# Side-chain replacements in a nanobody against a DUF86 protein

How does a binder grip a helical surface where charged and greasy side chains lie side by side? This site mixes lysines, arginines and a glutamate with leucines and alanines, and covering its nonpolar patches risks stripping water from the charges next door. The target is a DUF86 domain-containing protein from Candidatus Hakubella thermalkaliphila, possibly just one domain of it, and the binder is a 113-residue nanobody. Every structure and binding effect here is computed rather than measured.

Target sequence: MAIDSQVVKARLRRLEKCLKKLTALAATKYEDFAADENLQDRAERNFQIAIECCLDIGTHIIAALNLGDILAYADVFRILGEKEILPRDFAEKIEKMAGFRNVLVHDYLEIDTKKVHHYLQQVDDFRKFAGHVLDFLEKRGEI

Starting binder: QVQLQESGGGLVQAGGSLRLSCAASGNIFRHFGMGWYRQAPGKEREFVAAIDTDGDTEYADSVKGRFTISRDNAKNTVYLQMNSLKPEDTAVYYCASILGIYWGQGTQVTVSS

Predicted structure:
Amino acid sequence: MAIDSQVVKARLRRLEKCLKKLTALAATKYEDFAADENLQDRAERNFQIAIECCLDIGTHIIAALNLGDILAYADVFRILGEKEILPRDFAEKIEKMAGFRNVLVHDYLEIDTKKVHHYLQQVDDFRKFAGHVLDFLEKRGEI
Amino acid sequence: QVQLQESGGGLVQAGGSLRLSCAASGNIFRHFGMGWYRQAPGKEREFVAAIDTDGDTEYADSVKGRFTISRDNAKNTVYLQMNSLKPEDTAVYYCASILGIYWGQGTQVTVSS
């Protein structure tokens, strides 16, 4: 089974578009963010898509290289950390974002605007994820 | 190895022009946006210009009308044409790509009055 670089590139391009929007939203003061449901909706949607891009890339790598079984979204980042595709401490950090995605998808009434704005200040973690994936693929000659 | 290499910097008088180039090694760069940033001594790095894969461009307000970004995918190269240069344009100019993950080493642009 081989990694399909087009699958990875497509998700990275989508992630790039999301990060542009999230970076602009991150510049918003919390008071303005909390007062504007349009800003909140855009942040939540683009966060969900960004997390899904990371999960899709991770799932593809795990499946293509037969690195383990995925039973829940958190398993993706755990396995990538165990296989040293991501640093272990970074894998633990970004795993929390998988949990946050579950709130965005399943618990709409429980969405905490402060937590959304908190994660907006950490959008660089998506860049770090992409960087580790690209480094891994480059070392394998896959990109 | 995936790498970005800037060239074309130098010393120029105010009102003059320079053309910066950023050569990318690797096929992946043509699938992503490319951009230019600059950093003056004692200041934070700032956005200058970007061009996406569709050729759509974006510019910082301070350079609109004076700077033009373009790309040549066959040569894996992005360009920054800088016209009507001012002393405040003096900075190290950096090329960046792929979510801001890859950066060049920078090229010095110095604009004398």

Numbering runs sequentially along each chain, without an antibody scheme. Each mutant is built on and compared with the reference, the best design so far. Replacements are always in the binder.

## 1. Ile28 to Asn

Ile28 lies in CDR1. The starting design has no reliable placement on the target, so no contacts can be assigned to it. The Asn28 mutant probably binds far more strongly, and it becomes the reference.

Asn28 itself makes no lasting contact with the target, so contacts do not explain the gain. An indirect effect on the shape of the loop is possible.

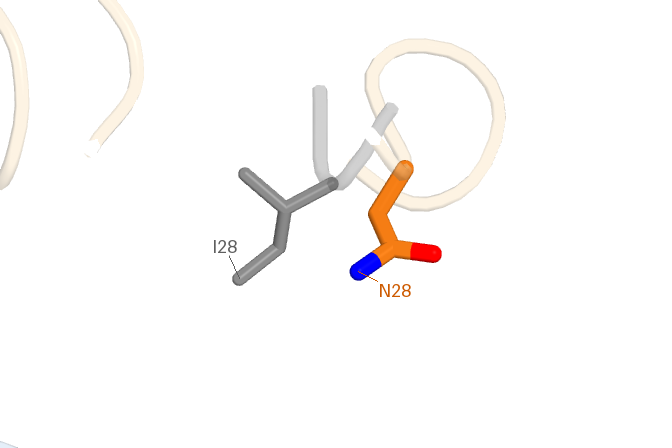
Ile28 to Asn, with the old binder overlaid on the new pose, the old side chain gray and the new one orange; target residues, blue in close-ups, are too distant to appear. In every panel, a dashed line is a polar contact in that particular model; only those that persist from model to model count as bonds in the text.

## 2. Gly33 to Pro and Ile98 to Phe

In CDR1, the Gly33 backbone hydrogen-bonds to target Glu16. In CDR3, Ile98 rests against target Glu16, Leu19 and Lys20, and its backbone hydrogen-bonds to target Arg127. Computationally, this mutant compares very unfavorably with the reference, which stays.

The mutant cannot be placed reliably. Proline lacks a backbone NH and restricts the loop, while phenylalanine needs more room than isoleucine. Either could be responsible.

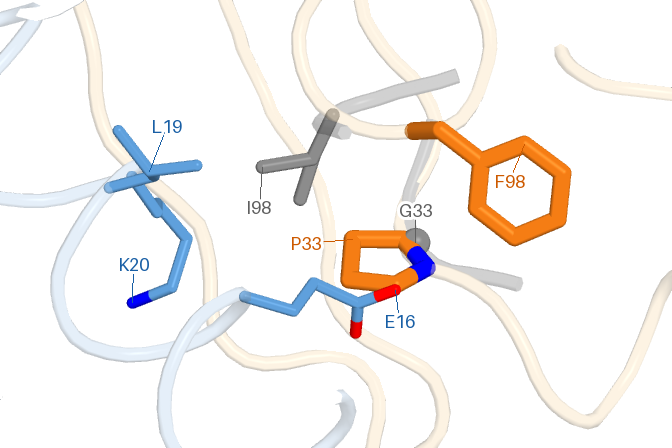
Gly33 to Pro and Ile98 to Phe, overlaid on the earlier pose, with target Glu16, Leu19 and Lys20.

## 3. Ile98 to Phe

Here only Ile98 changes, with its side chain against target Glu16, Leu19 and Lys20 and its backbone bonded to Arg127. Predicted affinity falls steeply, and the reference is kept.

Phe98 holds on to target Leu19, Lys20 and Arg127 but trades Glu16 for Thr23, and binder Leu99 loses its packing with target Leu15. The ring seems to fit only by disturbing its neighbor. This replacement could account for the previous loss, leaving the cost of Pro33 unknown.

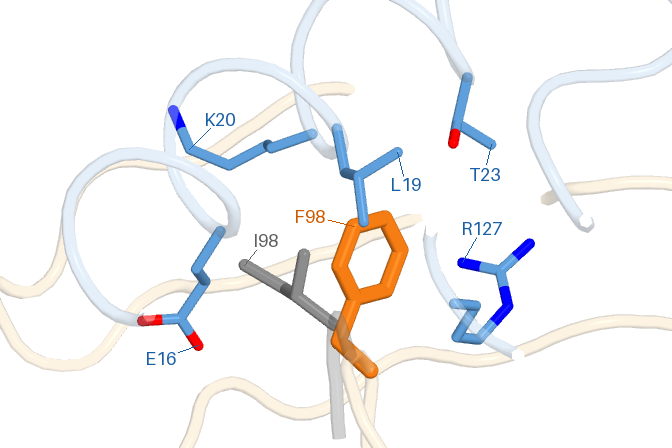
Ile98 to Phe, with target Glu16, Leu19, Lys20, Thr23 and Arg127.

## 4. Ile98 to Glu and Leu99 to Ile

These CDR3 neighbors cover a continuous patch of the target, Ile98 meeting Glu16, Leu19 and Lys20, and Leu99 meeting Leu15 and Glu16. Set against the reference, the mutant's modelled binding is far inferior, and neither replacement is kept.

No dependable pose emerges. Glu98 would bring a negative charge near target Leu19 and Glu16, and Ile99 moves a branch closer to the backbone. Both could spoil a close nonpolar fit.

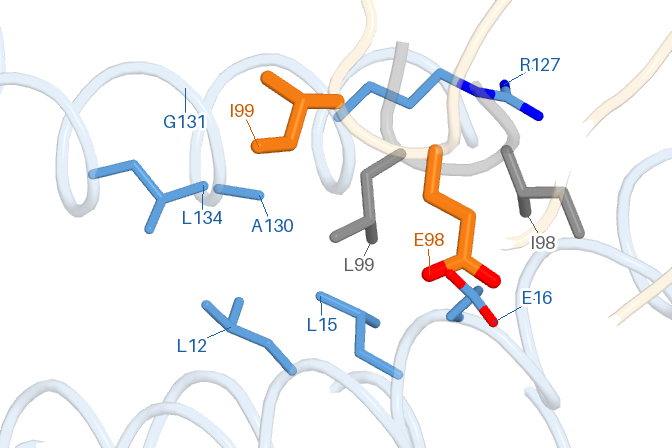
Ile98 to Glu and Leu99 to Ile, overlaid on the earlier pose, with target Leu12, Leu15, Glu16, Arg127, Ala130, Gly131 and Leu134.

## 5. Gly100 to Glu

Gly100 in CDR3 only grazes target Arg127. The replacement is predicted to weaken binding greatly, so glycine stays.

Although glutamate could in principle pair with the arginine, the mutant finds no settled position. The loop may need backbone angles that glycine adopts easily, or may lack room for a side chain.

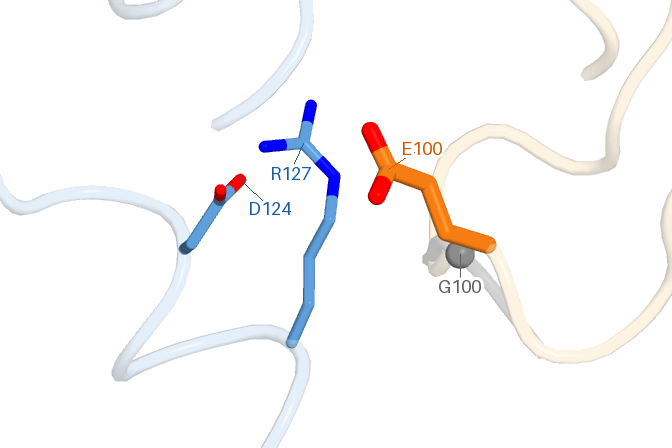
Gly100 to Glu, with target Asp124 and Arg127.

## 6. Ala50 to Asp

Ala50 in CDR2 sits against target Lys20. The sequence containing Asp50 is expected to bind much more loosely and is set aside.

Its placement is uncertain. Much of a lysine side chain is hydrocarbon, which suits a small methyl group. A carboxylate here might be buried without reaching the charged tip.

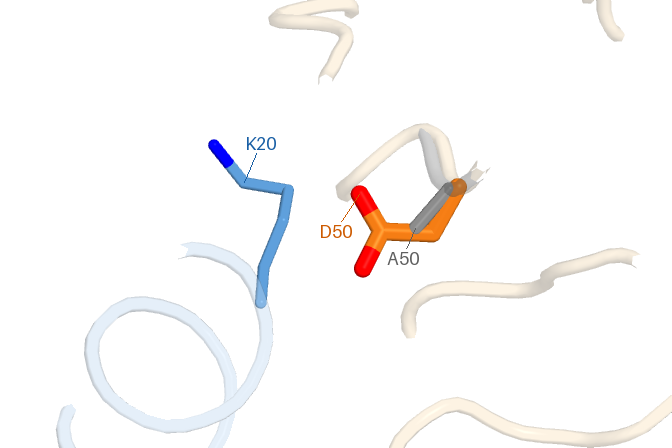
Ala50 to Asp, overlaid on the earlier pose, with target Lys20.

## 7. Asp52 to Lys and Thr57 to Tyr

In CDR2, Asp52 forms salt bridges with target Lys17 and Lys20 and also lies against the latter, which Thr57 merely brushes. This mutant probably binds far less strongly, and the reference stands.

The model gives no trustworthy complex. Lys52 would replace attraction to the target lysines with repulsion, a plausible cause, although the bulk of Tyr57 may also contribute.

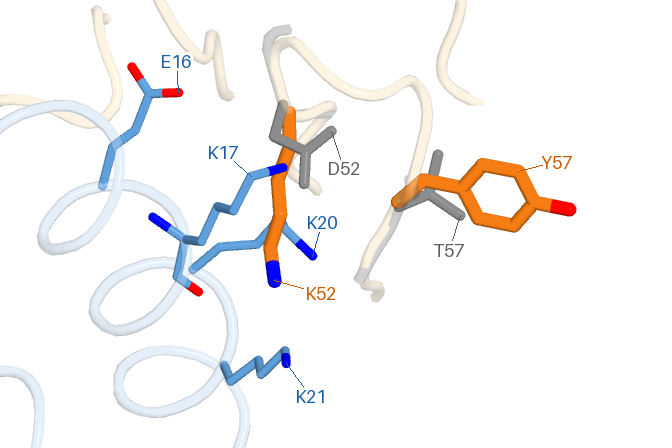
Asp52 to Lys and Thr57 to Tyr, overlaid on the earlier pose, with target Glu16, Lys17, Lys20 and Lys21.

## 8. Asp56 to Asn and Leu99 to Ile

Asp56 in CDR2 makes only slight contact with target Lys20, while Leu99 nestles against target Leu15 and Glu16. In the computation, the mutant binds much less favorably than the reference and is dropped.

There is no reliable pose to inspect. Asn56 removes a negative charge near the target lysines, and Ile99 reshapes a packing side chain. Ile99 also appears in mutant 4, which makes it suspect, but both times it has a partner.

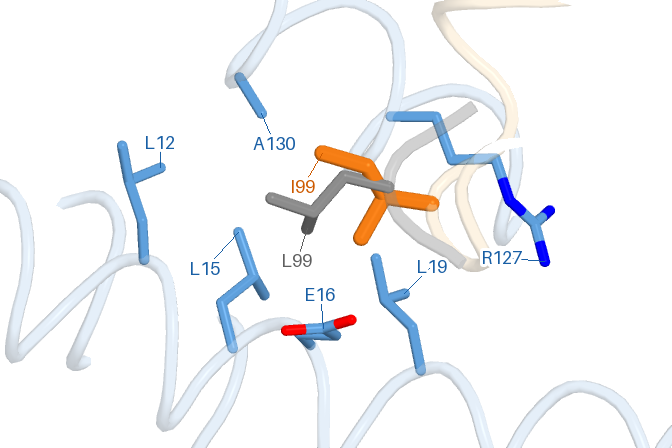
Leu99 to Ile, with target Leu12, Leu15, Glu16, Leu19, Arg127 and Ala130.

## 9. Asp52 to Met

Asp52, the salt-bridge partner of target Lys17 and Lys20, now changes alone. Computed affinity drops sharply, so aspartate is retained.

The mutant does not dock convincingly. Methionine could lie along a lysine's hydrocarbon chain but cannot pair with its charge. The position appears to need what aspartate offers, a carboxylate on a short stem.

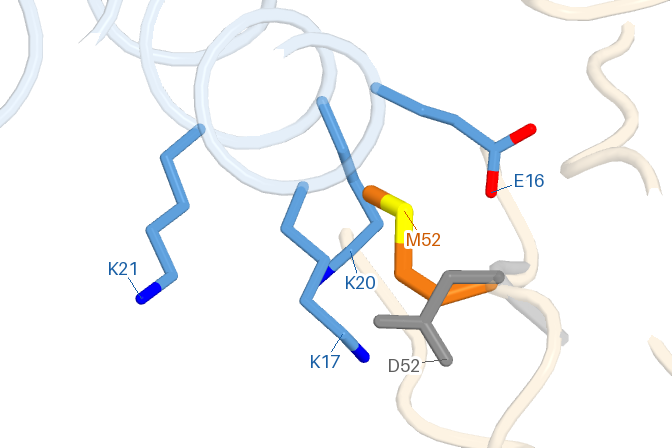
Asp52 to Met, overlaid on the earlier pose, with target Glu16, Lys17, Lys20 and Lys21.

## 10. Tyr59 to Arg

Tyr59 in CDR2 has a glancing contact with target Ala24. Beside the reference, the mutant's predicted binding is about the same, and tyrosine stays.

Arg59 likewise just skims target Ala24. This position probably lies far enough toward the rim to tolerate even a positive charge.

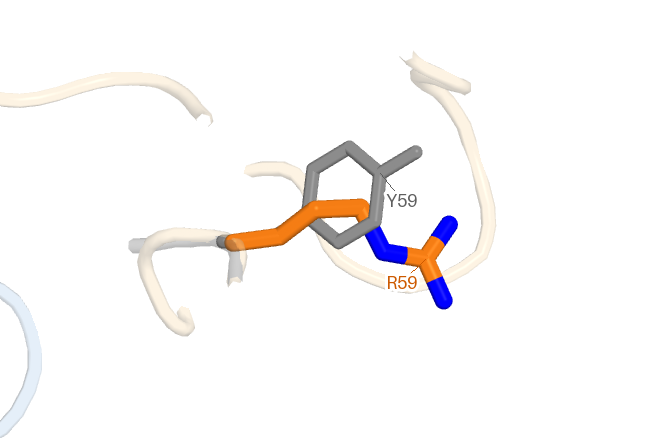
Tyr59 to Arg, with no target residue near enough to draw.

## 11. Ile101 to Leu

Ile101 in CDR3 leans on target Leu134. The replacement strengthens modelled binding, and this mutant becomes the reference.

Leu101 meets the same target residue, so no new partner explains the gain. Branching farther from the backbone may give a better fit to Leu134 or ease the loop's conformation.

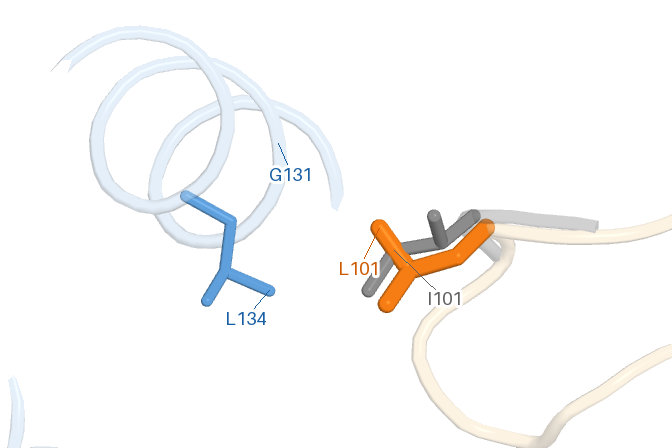
Ile101 to Leu, with target Gly131 and Leu134.

## 12. Asp52 to Glu and Ile98 to Glu

Asp52 pairs with target Lys17 and Lys20, while Ile98 covers target Glu16, Leu19 and Lys20 and bonds to Arg127 through its backbone. The sequence with both glutamates is predicted to bind far more loosely and is not kept.

No clear binding mode remains. Glu52 preserves the charge but may overshoot the lysines, and Glu98 again puts a charge on a nonpolar contact. Their effects cannot be separated.

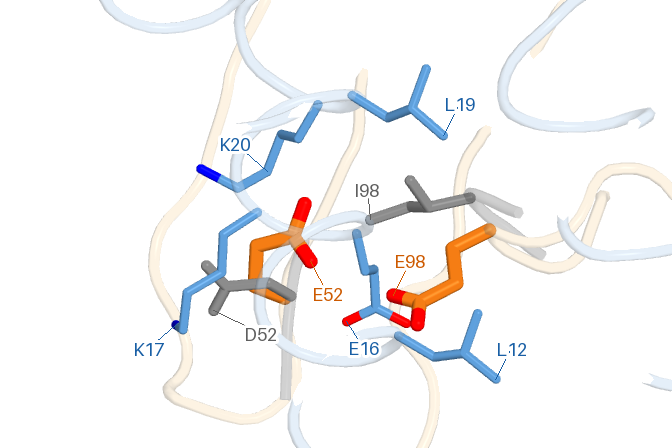
Asp52 to Glu and Ile98 to Glu, overlaid on the earlier pose, with target Leu12, Glu16, Lys17, Leu19 and Lys20.

## 13. Asp54 to Phe and Glu58 to Lys

In CDR2, Asp54 forms a salt bridge with target Lys17. Glu58 lies along target Lys20 and Lys21 and makes salt bridges with Lys20 and Arg42. The mutant probably binds much less strongly, leaving the reference in place.

Its position on the target is unresolved. Two acids are lost and a positive charge now faces a basic patch, which likely undoes the electrostatic match, though neither replacement is tested alone.

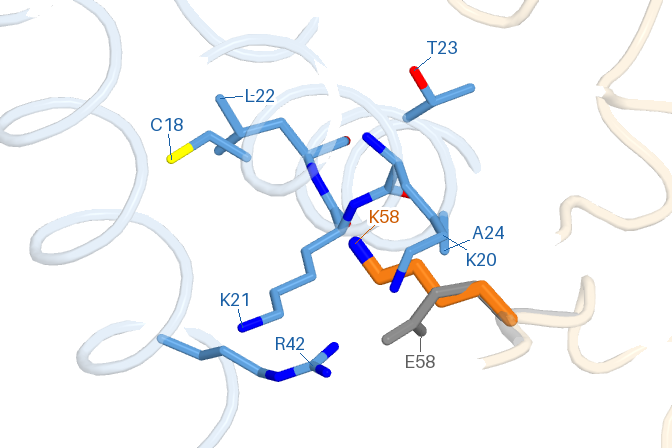
Glu58 to Lys, overlaid on the earlier pose, with target Cys18, Lys20, Lys21, Leu22, Thr23, Ala24 and Arg42.

## 14. Phe32 to Tyr

Phe32 in CDR1 lightly touches target Glu16. Computationally, the mutant binds comparably to the reference, and phenylalanine stays.

Tyr32 makes the same faint contact. Its added hydroxyl apparently finds no useful partner and causes no clash.

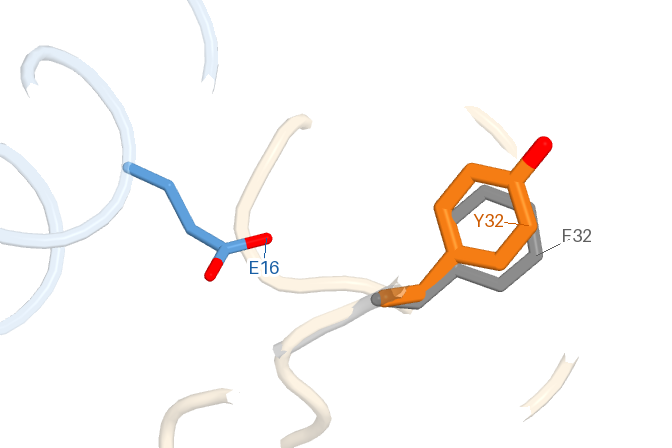
Phe32 to Tyr, with target Glu16.

## 15. His31 to Glu and Met34 to Phe

Both lie in CDR1, where His31 grazes target Glu16 and Met34 has no persistent target contact. Predicted affinity increases, and the mutant becomes the reference with both replacements.

Glu31 forms a salt bridge with target Lys9, while Phe34 still has no regular target partner. In CDR2, Thr53 gains a backbone hydrogen bond to target Glu16, and Asp56 gains a salt bridge with target Lys17. The added charge, altered packing inside the binder, or both may seat the loops better.

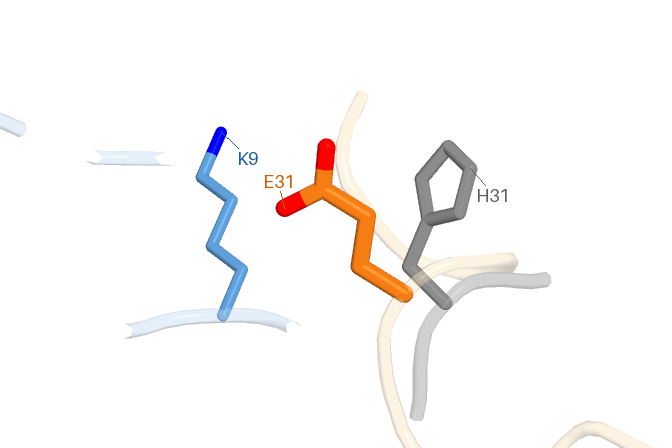
His31 to Glu, with target Lys9.

## 16. Glu31 to Asp

Glu31 reaches target Lys9 through its salt bridge. Against the reference, the mutant's computed binding is essentially indistinguishable, and glutamate is kept.

The shorter Asp31 loses that bridge and only brushes target Glu16. The bridge therefore seems dispensable, and the preceding gain may owe more to the negative charge itself, the removal of histidine, or Phe34.

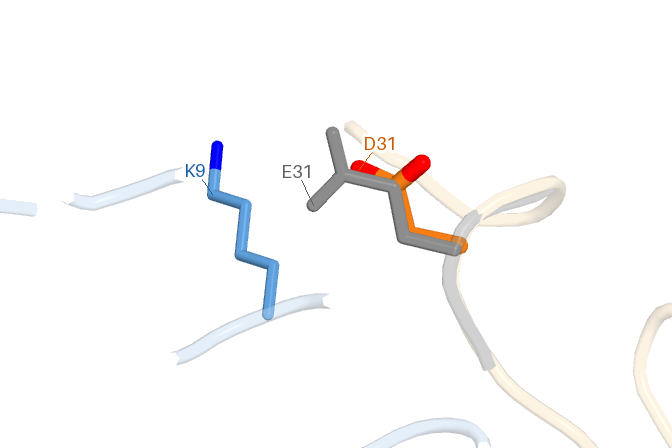
Glu31 to Asp, with target Lys9.

## The resulting design

The best design is mutant 15, which carries Asn28, Glu31, Phe34 and Leu101. It has a confidently modelled interface and is predicted to bind far better than the start.

Final binder: QVQLQESGGGLVQAGGSLRLSCAASGNNFREFGFGWYRQAPGKEREFVAAIDTDGDTEYADSVKGRFTISRDNAKNTVYLQMNSLKPEDTAVYYCASILGLYWGQGTQVTVSS

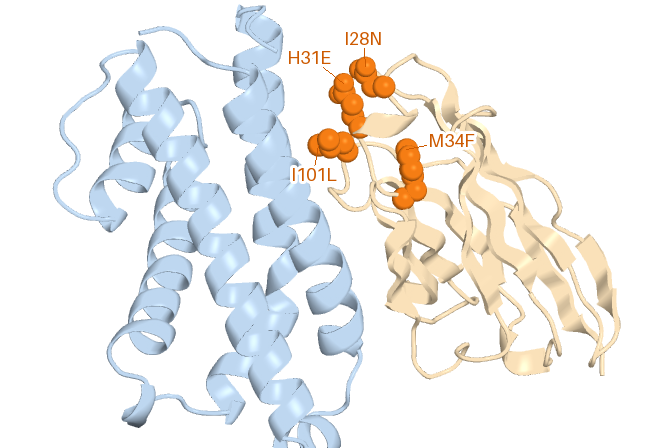
The whole final complex, with the target pale blue, the binder pale orange and the side chains that differ from the start as orange spheres.

## What this target wants

The predictions favor an acidic CDR2 facing the target's basic patch. Binder Asp52 pairs with target Lys17 and Lys20, Asp54 and Asp56 with Lys17, and Glu58 with Lys20 and Arg42. Among these, only Asp52 is tested alone. Beside them, the small, nonpolar Ala50 suits target Lys20.

In CDR3 they favor aliphatic side chains of particular shapes: Ile98 against target Leu19 and its neighbors, Leu99 against Leu15 and Glu16, and Leu101 against Leu134, with glycine at binder position 100. The backbones of binder Gly33 and Thr53 hydrogen-bond to target Glu16, and that of Ile98 to Arg127. In the framework, untested Tyr37 bonds to target Arg127, and untested Phe47 covers Thr23 and Ala24.

The predictions also favor Asn28, and Phe34 together with either acid at position 31, while binder positions 32 and 59 tolerate the replacements tried. They argue against removing or reversing the CDR2 charges, enlarging Ile98 to an aromatic ring, and adding acids at tight positions such as 50 and 100 simply because a positive target residue is nearby.